# Designing a minibinder against a Gilvimarinus DUF2835 protein

The target was a DUF2835 domain-containing protein from Gilvimarinus.

Target sequence: MVVSLSISPEQLQRWYAGNVRDVLAYARDGRKVRFPVSVLRPHVTHRGVQGHYAIVFDASNRFQKLVKIG

Starting binder: SLAEAYRDRYFRAAEDALRQTDLLSARSKRRIRRAVRRLVESEGFLSLSPEEALDRIFEIFKRLSDPSTPFVILFMLDEDGEPAGQLRVRAQ

Modelled complex:
């Protein structure tokens, strides 16, 4: 599942300071995967989280990893 | 009321997603907004689990979007699995 992310540093601060725990992603084909918002942490820069990412999950739709692809 | 606040939480989540995407036409956004409002105001909505409610909202987006429009919907959830933050609709 590929997504284009543009999350500002301010939005991330609000999410981590607030009560956001998880991200639930729905693809148009109906597949969905949930992952902890902390998975975004390695991808945070001074611009927040920017770029194209692959959400990798297994045959049971369990989250495996988030990979930057552009 | 608590029930109204609960329904409003889901409606606002969908509304935030619609405001922040340019992947959907104005007509599609109006139709989706109306359908989500009808869903959250329905008598059976309060009996849905958070996951069932979000599944229904996603199905509305899928049904009322142009079939050729790629998207992914991201719901930001609290520890109870309920909408807690801004939503994003992104290209696939």
């Amino acid at each position: 599942m590929v997504v284009s992310l543009s999350i500002s540093p301010e939005q991330l601060q609000r999410w981590y300071a607030g009560n956001v725990r998880d991200v639930l992603a729905y693809a148009r084909d109906g597949r969905k995967v949930r992952f902890p918002v902390s998975v975004l942490r390695p991808h945070v820069t001074h611009r927040g989280v920017q770029g194209h990412y692959a959400i990798v999950f297994d045959a049971s739709n369990r989250f495996q990893k988030l990979v930057k692809i552009g | 009321s608590l029930a109204e606040a609960y329904r409003d939480r889901y409606f606002r989540a969908a509304e935030d997603a619609l405001r922040q995407t340019d992947l959907l036409s104005a007509r599609s956004k109006r139709r989706i907004r109306r359908a989500v409002r009808r869903l959250v105001e329905s008598e059976g909505f309060l009996s849905l689990s958070p996951e069932e409610a979000l599944d229904r909202i996603f199905e509305i987006f899928k049904r009322l979007s142009d079939p050729s429009t790629p998207f992914v919907i991201l719901f930001m959830l609290d520890e109870d699995g309920e909408p807690a933050g801004q939503l994003r609709v992104r290209a696939q």

No experiments stand behind these structures or binding outcomes; all are predictions.

1. The first design changed L to F at position 54, in the binder's third helix, where leucine rested against target Y26. Once this substitution was introduced, the predicted interaction strengthened, and the design became the parent, the best so far and the basis for further changes. F54 reached both target L24 and Y26, and binder R88 picked up target W15. In this setting, the broader ring probably covered more hydrophobic surface.

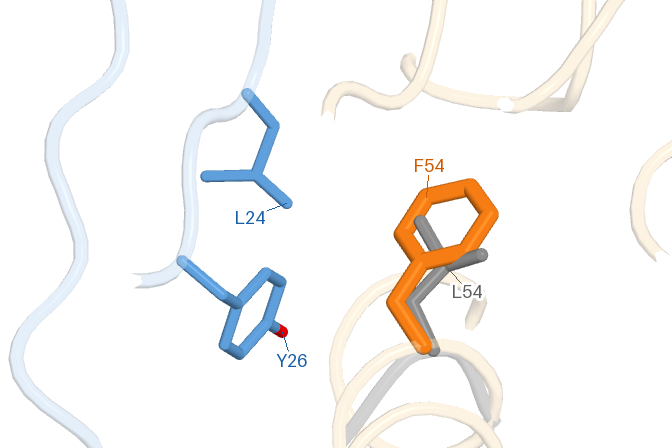
L to F at position 54, with the old side chain in gray, the new one in orange, and target L24 and Y26 in blue. The close-ups each come from a single predicted structure, whose polar contacts are dashed; only those that persist from model to model count as bonds in the text.

2. Next came K to A at position 62, R to N at 90 and Q to M at 92. Helical K62 had a backbone hydrogen bond with target R28, second-strand R90 engaged target V3 and S4, and terminal Q92 grazed target V2, A27 and R28. By prediction, the substitutions left the binder holding about as tightly, and the parent stayed. A62 and N90 preserved the old contacts and M92 remained peripheral, which may explain the tolerance.

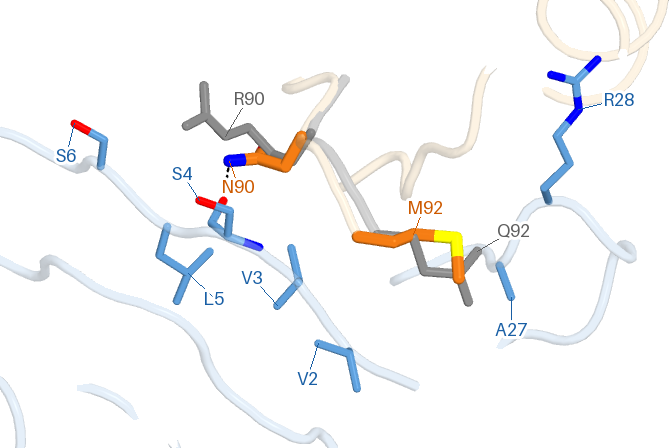
R to N at position 90 and Q to M at 92, with target V2, V3, S4 and R28.

3. This design combined D to N at position 55, A to M at 84 and R to Q at 88. Helical D55 hydrogen-bonded to target Y26 and formed a salt bridge with target K32. On the second strand, A84 met target N19 and V20, and R88 met target W15. So, variant versus parent: the variant was predicted to bind far more weakly. The salt bridge and the W15 contact vanished, while M84 lay against target G18 and V20. No single substitution could be blamed.

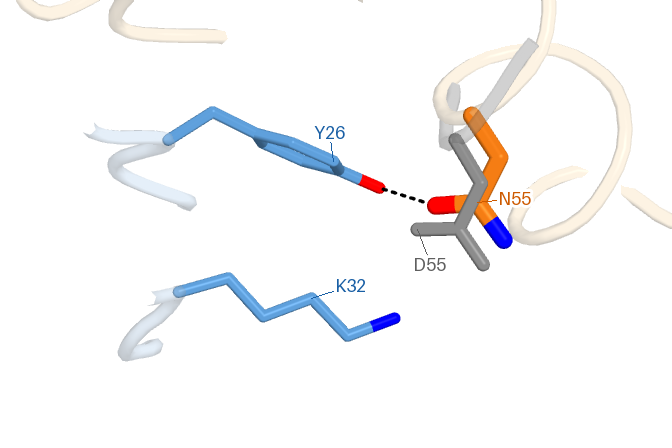
D to N at position 55, with target Y26 and K32.

4. A to L at position 84 enlarged the small side chain beside target N19 and V20. Relative to the parent, it greatly weakened the modelled association. L84 reached target W15, G18 and V20, but binder D78, R88 and R90 lost their respective contacts with target N19, W15 and V3. In this particular parent, fitting the extra bulk may have displaced other parts of the interface.

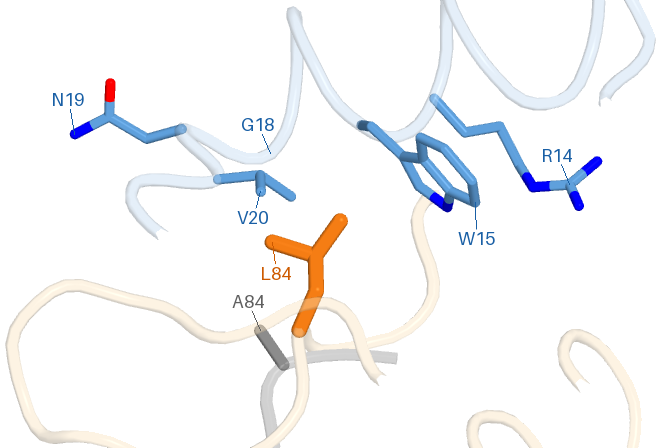
A to L at position 84, with target W15, G18, N19 and V20.

5. Next was F to V at position 75, a first-strand residue that paired its backbone with target L24 and leaned on target Y26. Predicted affinity: worsened. Valine kept both interactions, but binder E51 came away from target K32, and binder R88 from target W15. The smaller side chain probably covered the tyrosine less fully than a ring did.

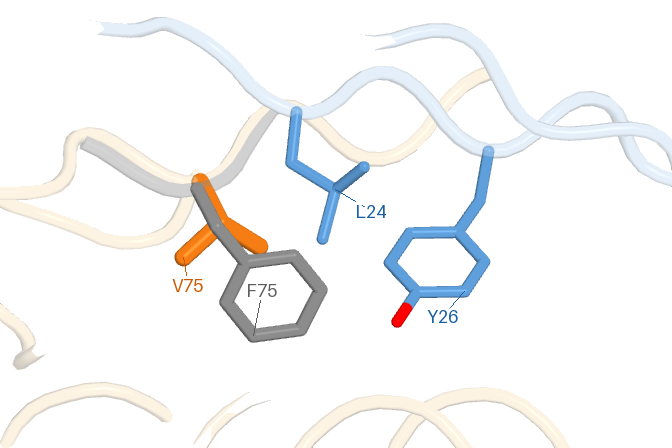
F to V at position 75, with target L24 and Y26.

6. F to A at position 58 arrived with I to L at 73 and R to F at 88. Helical F58 covered target Y26, A27, R28 and G30, first-strand I73 paired with the backbone of target Y26, and R88 touched target W15. Once these were introduced, the computed interaction strengthened, making this the new parent. A58 retained only target Y26, L73 kept the pairing, and F88 had no lasting partner. The gain may have been indirect, since binder L87 now met target I7 and W15, and binder Q20 hydrogen-bonded to target Q11.

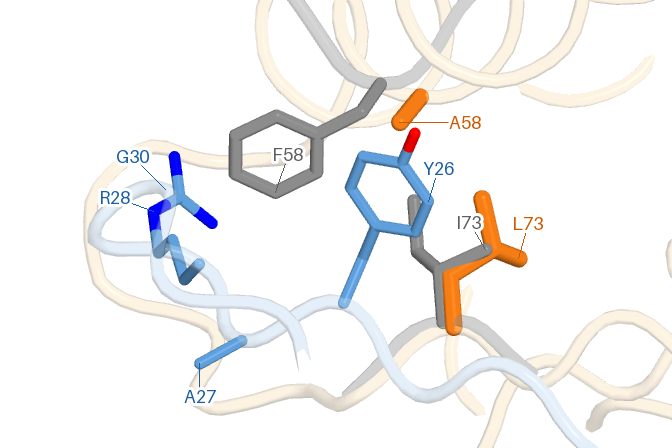
F to A at position 58 and I to L at 73, with target Y26, A27, R28 and G30.

7. This design changed L to N at position 74, D to A at 78 and Q to N at 92. First-strand L74 sat against target V23 and A25, loop residue D78 skimmed target G18 through R21, and Q92 paired with target V2. The predictions had it binding far less tightly than the parent. No reliable binding arrangement emerged, so there were no new contacts to read. A polar amide in the hydrophobic site at 74 was a plausible but unisolated cause.

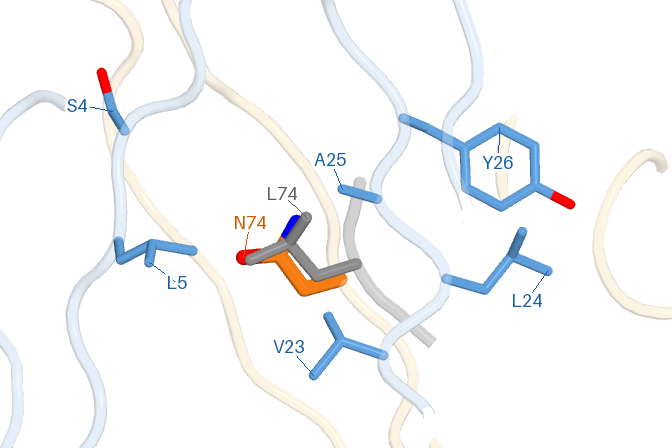
L to N at position 74, with target L5, V23 and A25.

8. Q to N at position 20 accompanied L to A at 74 and Q to M at 92. Q20, in the first helix, hydrogen-bonded to target Q11, L74 covered target V23 and A25, and Q92 lay along target V2. So, against the parent, this variant was expected to bind far more weakly. N20 lost its bond and A74 reached only target A25, while M92 preserved the terminal contacts. Either shortened side chain, or both, could have been responsible.

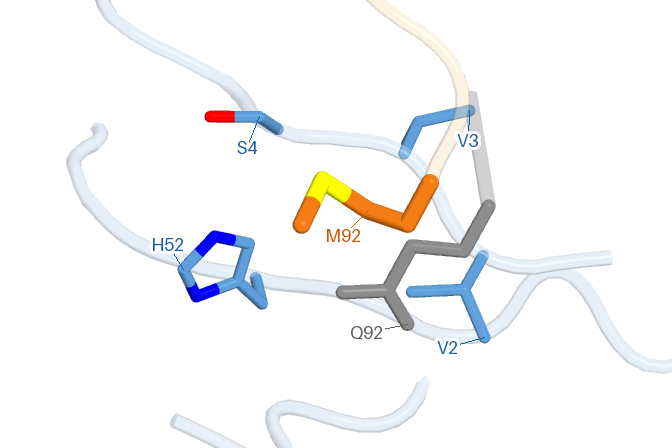
Q to M at position 92, with target V2, V3, S4 and H52.

9. Here the substitutions were K to L at position 62, L to I at 74 and L to H at 87. K62 only brushed target R28, L74 met target V23 and A25, and second-strand L87 met target I7 and W15. Relative to the parent, they weakened the predicted association. L62 engaged target R28, but I74 made only glancing contacts and H87 held none steadily. Isoleucine's different branching and histidine's polarity may both have suited these hydrophobic sites poorly.

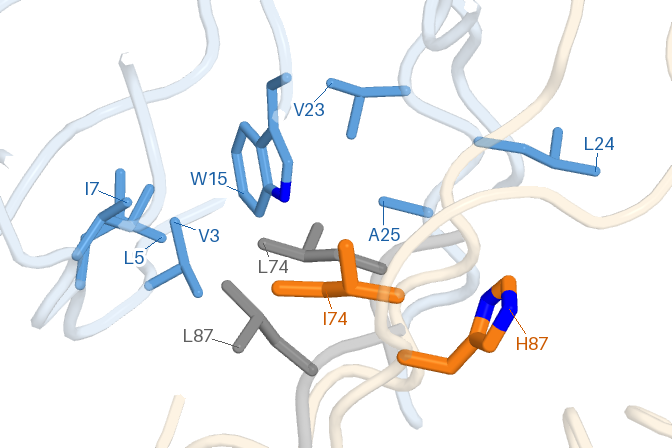
L to I at position 74 and L to H at 87, with target I7, W15, V23 and A25.

10. Next came P to Y at position 67 and L to Q at 77. Loop residue P67 grazed target R28, while first-strand L77 paired with the backbone of target R21 and D22 and rested on the latter. Computed affinity: much worse. Y67 stayed peripheral, and Q77 kept the old contacts and added a hydrogen bond to target R34. Binder F75 slipped off target L24, but the contacts did not explain so large a drop.

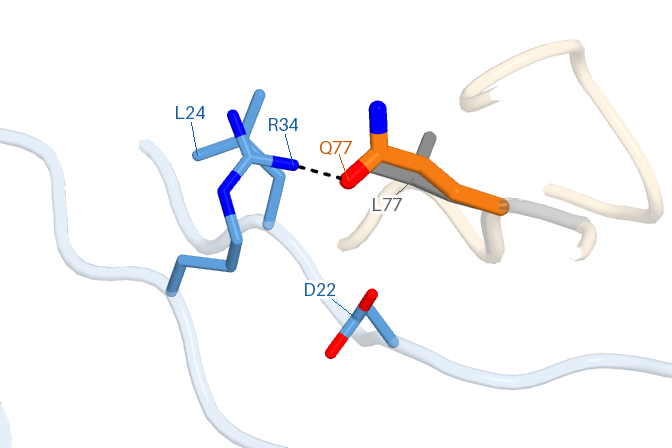
L to Q at position 77, with target D22, L24 and R34.

11. F to A at position 54 was combined with V to I at 72 and M to P at 76. F54 spanned target L24 and Y26. On the first strand, V72 met target M1, V3 and A25, and M76 met target W15, V20 and V23. Once these were introduced, the modelled interaction weakened sharply. A54 lost target L24, I72 settled on target V3 and A27, and P76 lost target V23. Binder L87 and V89 also lost their packing. Proline, which lacks a backbone NH, may have distorted the sheet, though it was not tested alone.

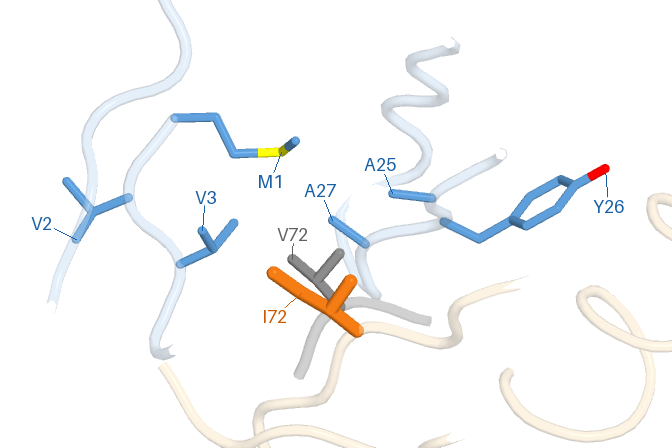
V to I at position 72, with target M1, V3, A25 and A27.

12. This design changed L to P at position 77 and E to F at 79. L77 had backbone bonds to target R21 and D22, and loop residue E79 formed a salt bridge with target R21. The pair was predicted to leave the binder holding far less tightly. P77 lost the backbone bonds, while F79 traded the salt bridge for packing against target N19 and R21 and a backbone bond to that asparagine. Broken strand pairing was a likely cause, although the lost charge could have contributed.

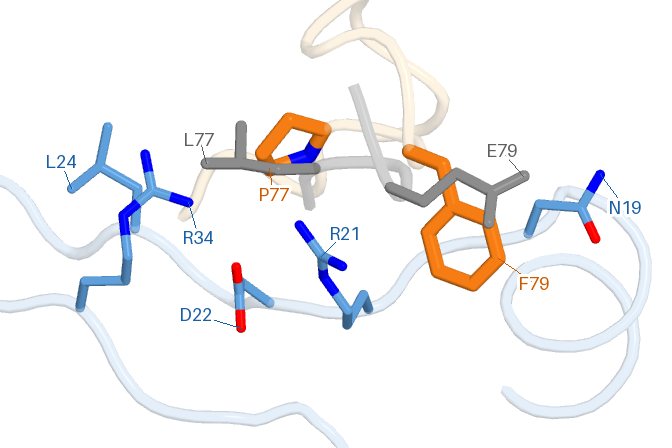
L to P at position 77 and E to F at 79, with target N19, R21 and D22.

13. D to N at position 66 came with L to S at 87. Loop residue D66 had a backbone hydrogen bond with target R28, and L87 lay against target I7 and W15. So, variant versus parent: the variant's predicted binding was weaker. N66 kept its bond, but S87 found no stable partner, and binder Q20 lost target Q11. As with histidine earlier, a polar residue at 87 probably left the hydrophobic patch poorly covered.

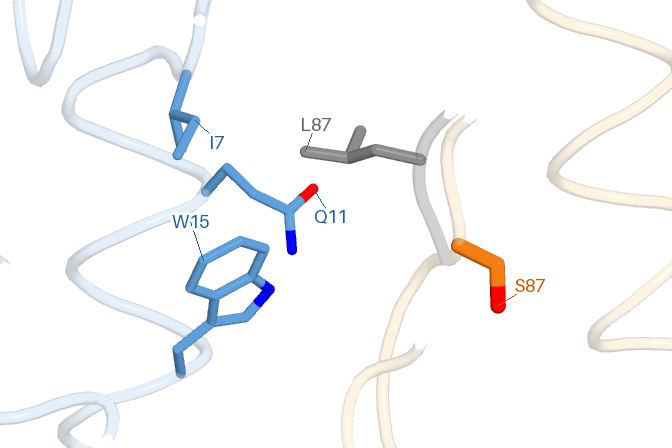
L to S at position 87, with target I7, Q11 and W15.

14. D to E at position 55 lengthened the acidic side chain that hydrogen-bonded to target Y26 and paired with target K32. Relative to the parent, it left the computed association essentially unaltered and was not kept. E55 still rested on target Y26 but lost the hydrogen bonds and salt bridge, suggesting that these polar links added little on balance.

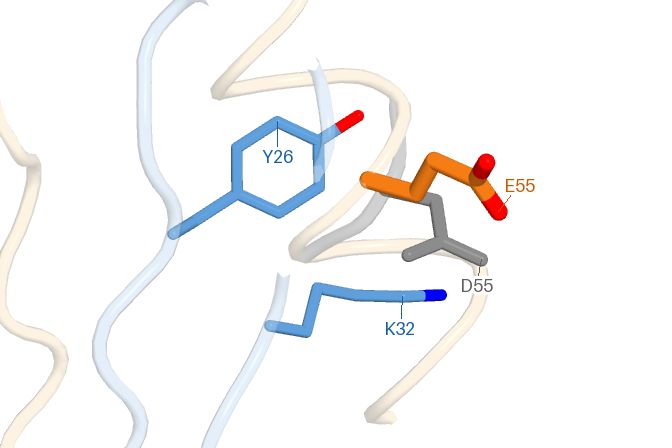
D to E at position 55, with target Y26 and K32.

15. Next was F to S at position 54, removing the ring that lay across target L24 and Y26. Predicted affinity: roughly maintained, so the parent stayed. S54 touched only target Y26, while binder E51 gained a salt bridge to target R34. That bridge may have compensated, or the ring may have mattered less in this parent than at the start.

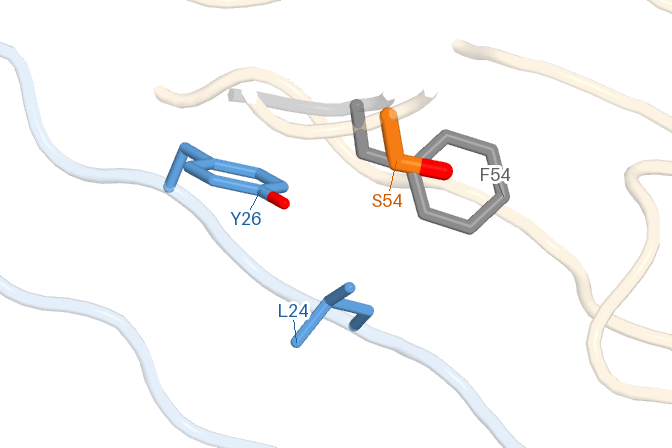
F to S at position 54, with target L24 and Y26.

16. A to F at position 58 was paired with A to L at 84. A58 touched only target Y26, and A84 lightly brushed target W15, G18 and V20. Once both were introduced, the predicted interaction strengthened, and this became the parent. The restored F58 again covered target Y26, A27, R28 and G30, and L84 settled on target G18 and V20. Added packing at either site could have helped. The same leucine had hurt in design 4, so either its surroundings now suited it better or F58 outweighed its cost.

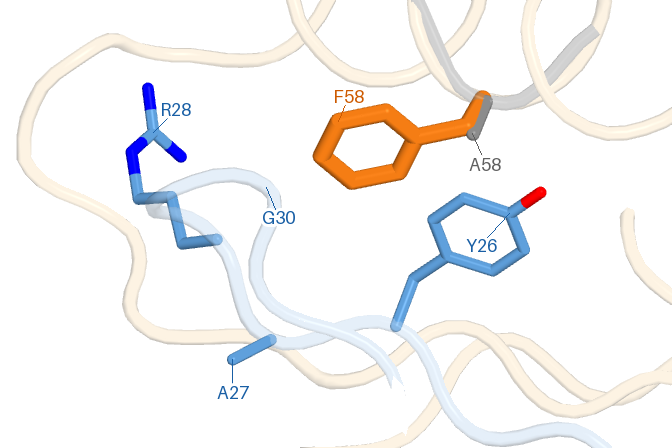
A to F at position 58, with target Y26, A27, R28 and G30.

17. This design changed F to R at position 58, F to R at 71 and V to T at 72. F58 covered the target's Y26 to G30 stretch, while on the first strand F71 rested on target R28 and V72 on target M1 and V3. By prediction, the substitutions left the binder holding far less tightly. It could not be placed on the target with any confidence. Positive charges near target R28 may have been repelled, and all three changes removed hydrophobic surface.

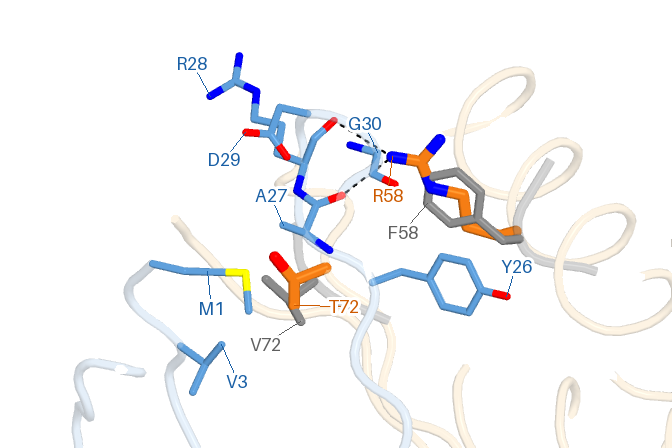
F to R at position 58 and V to T at 72, with target M1, V3, Y26 and R28.

18. D to E at position 55 was tried in the newer parent, where aspartate again bonded to target Y26 and K32. So, variant versus parent: they were predicted to bind about equally, and the parent stayed. This time E55 kept a hydrogen bond to target Y26 and the salt bridge to target K32. Similar outcomes with and without that bridge suggested it was dispensable.

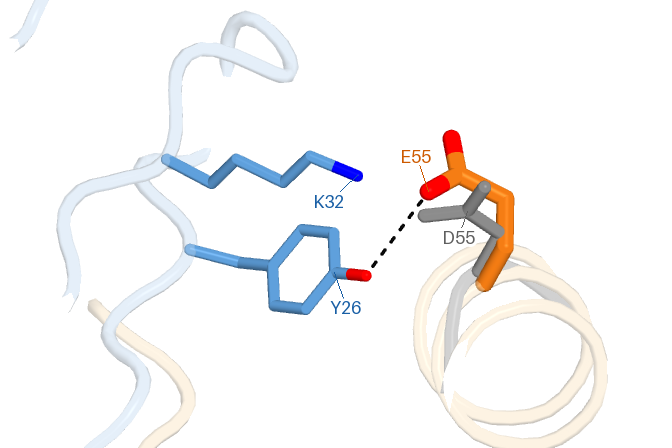
D to E at position 55, with target Y26 and K32.

The best overall was design 16, predicted to bind far better than the start, with a confidently modelled interface. It carried L to F at position 54, I to L at 73, A to L at 84 and R to F at 88, with position 58 back at its original phenylalanine.

Final binder: SLAEAYRDRYFRAAEDALRQTDLLSARSKRRIRRAVRRLVESEGFLSLSPEEAFDRIFEIFKRLSDPSTPFVLLFMLDEDGEPLGQLFVRAQ

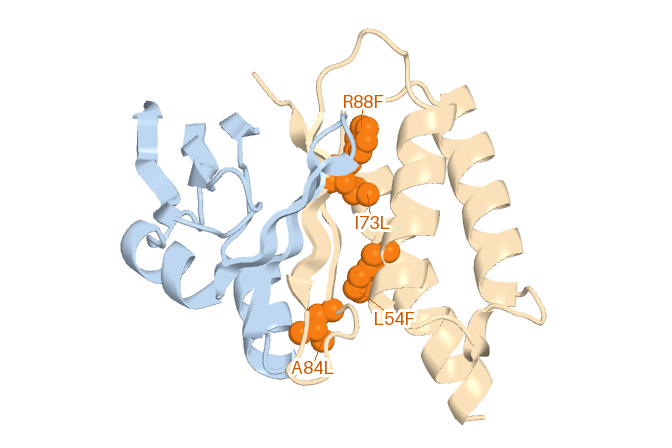
The final complex, with the target in pale blue, the binder in pale orange, and side chains that differ from the start as orange spheres.

The predictions favored a binder that paired strands with this target and covered the neighboring surface with hydrophobic side chains. Binder L73, F75 and L77 made backbone bonds along target R21 to Y26, while binder R90 and Q92 paired with target S4 and V2. Around that frame, they favored an aromatic ring at 75 over target L24 and Y26. Combined substitutions also pointed to leucine at 74 for target V23 and A25, and leucine at 87 for target I7 and W15.

The best design also placed F58 and F71 against target R28, V72 against target M1 and V3, and M76 against target W15 and V23. The value of bulk at binder positions 54 and 84 appeared to depend on the rest of the sequence. Position 55 accepted either acidic residue, and 62, 90 and 92 tolerated the changes tried together in design 2.

The predictions disfavored designs with proline at 76 or 77, small or polar residues at 74 or 87, or arginines facing target R28, though these all came alongside other substitutions. Overall, they favored preserving strand pairing and close hydrophobic packing over adding side-chain hydrogen bonds or salt bridges.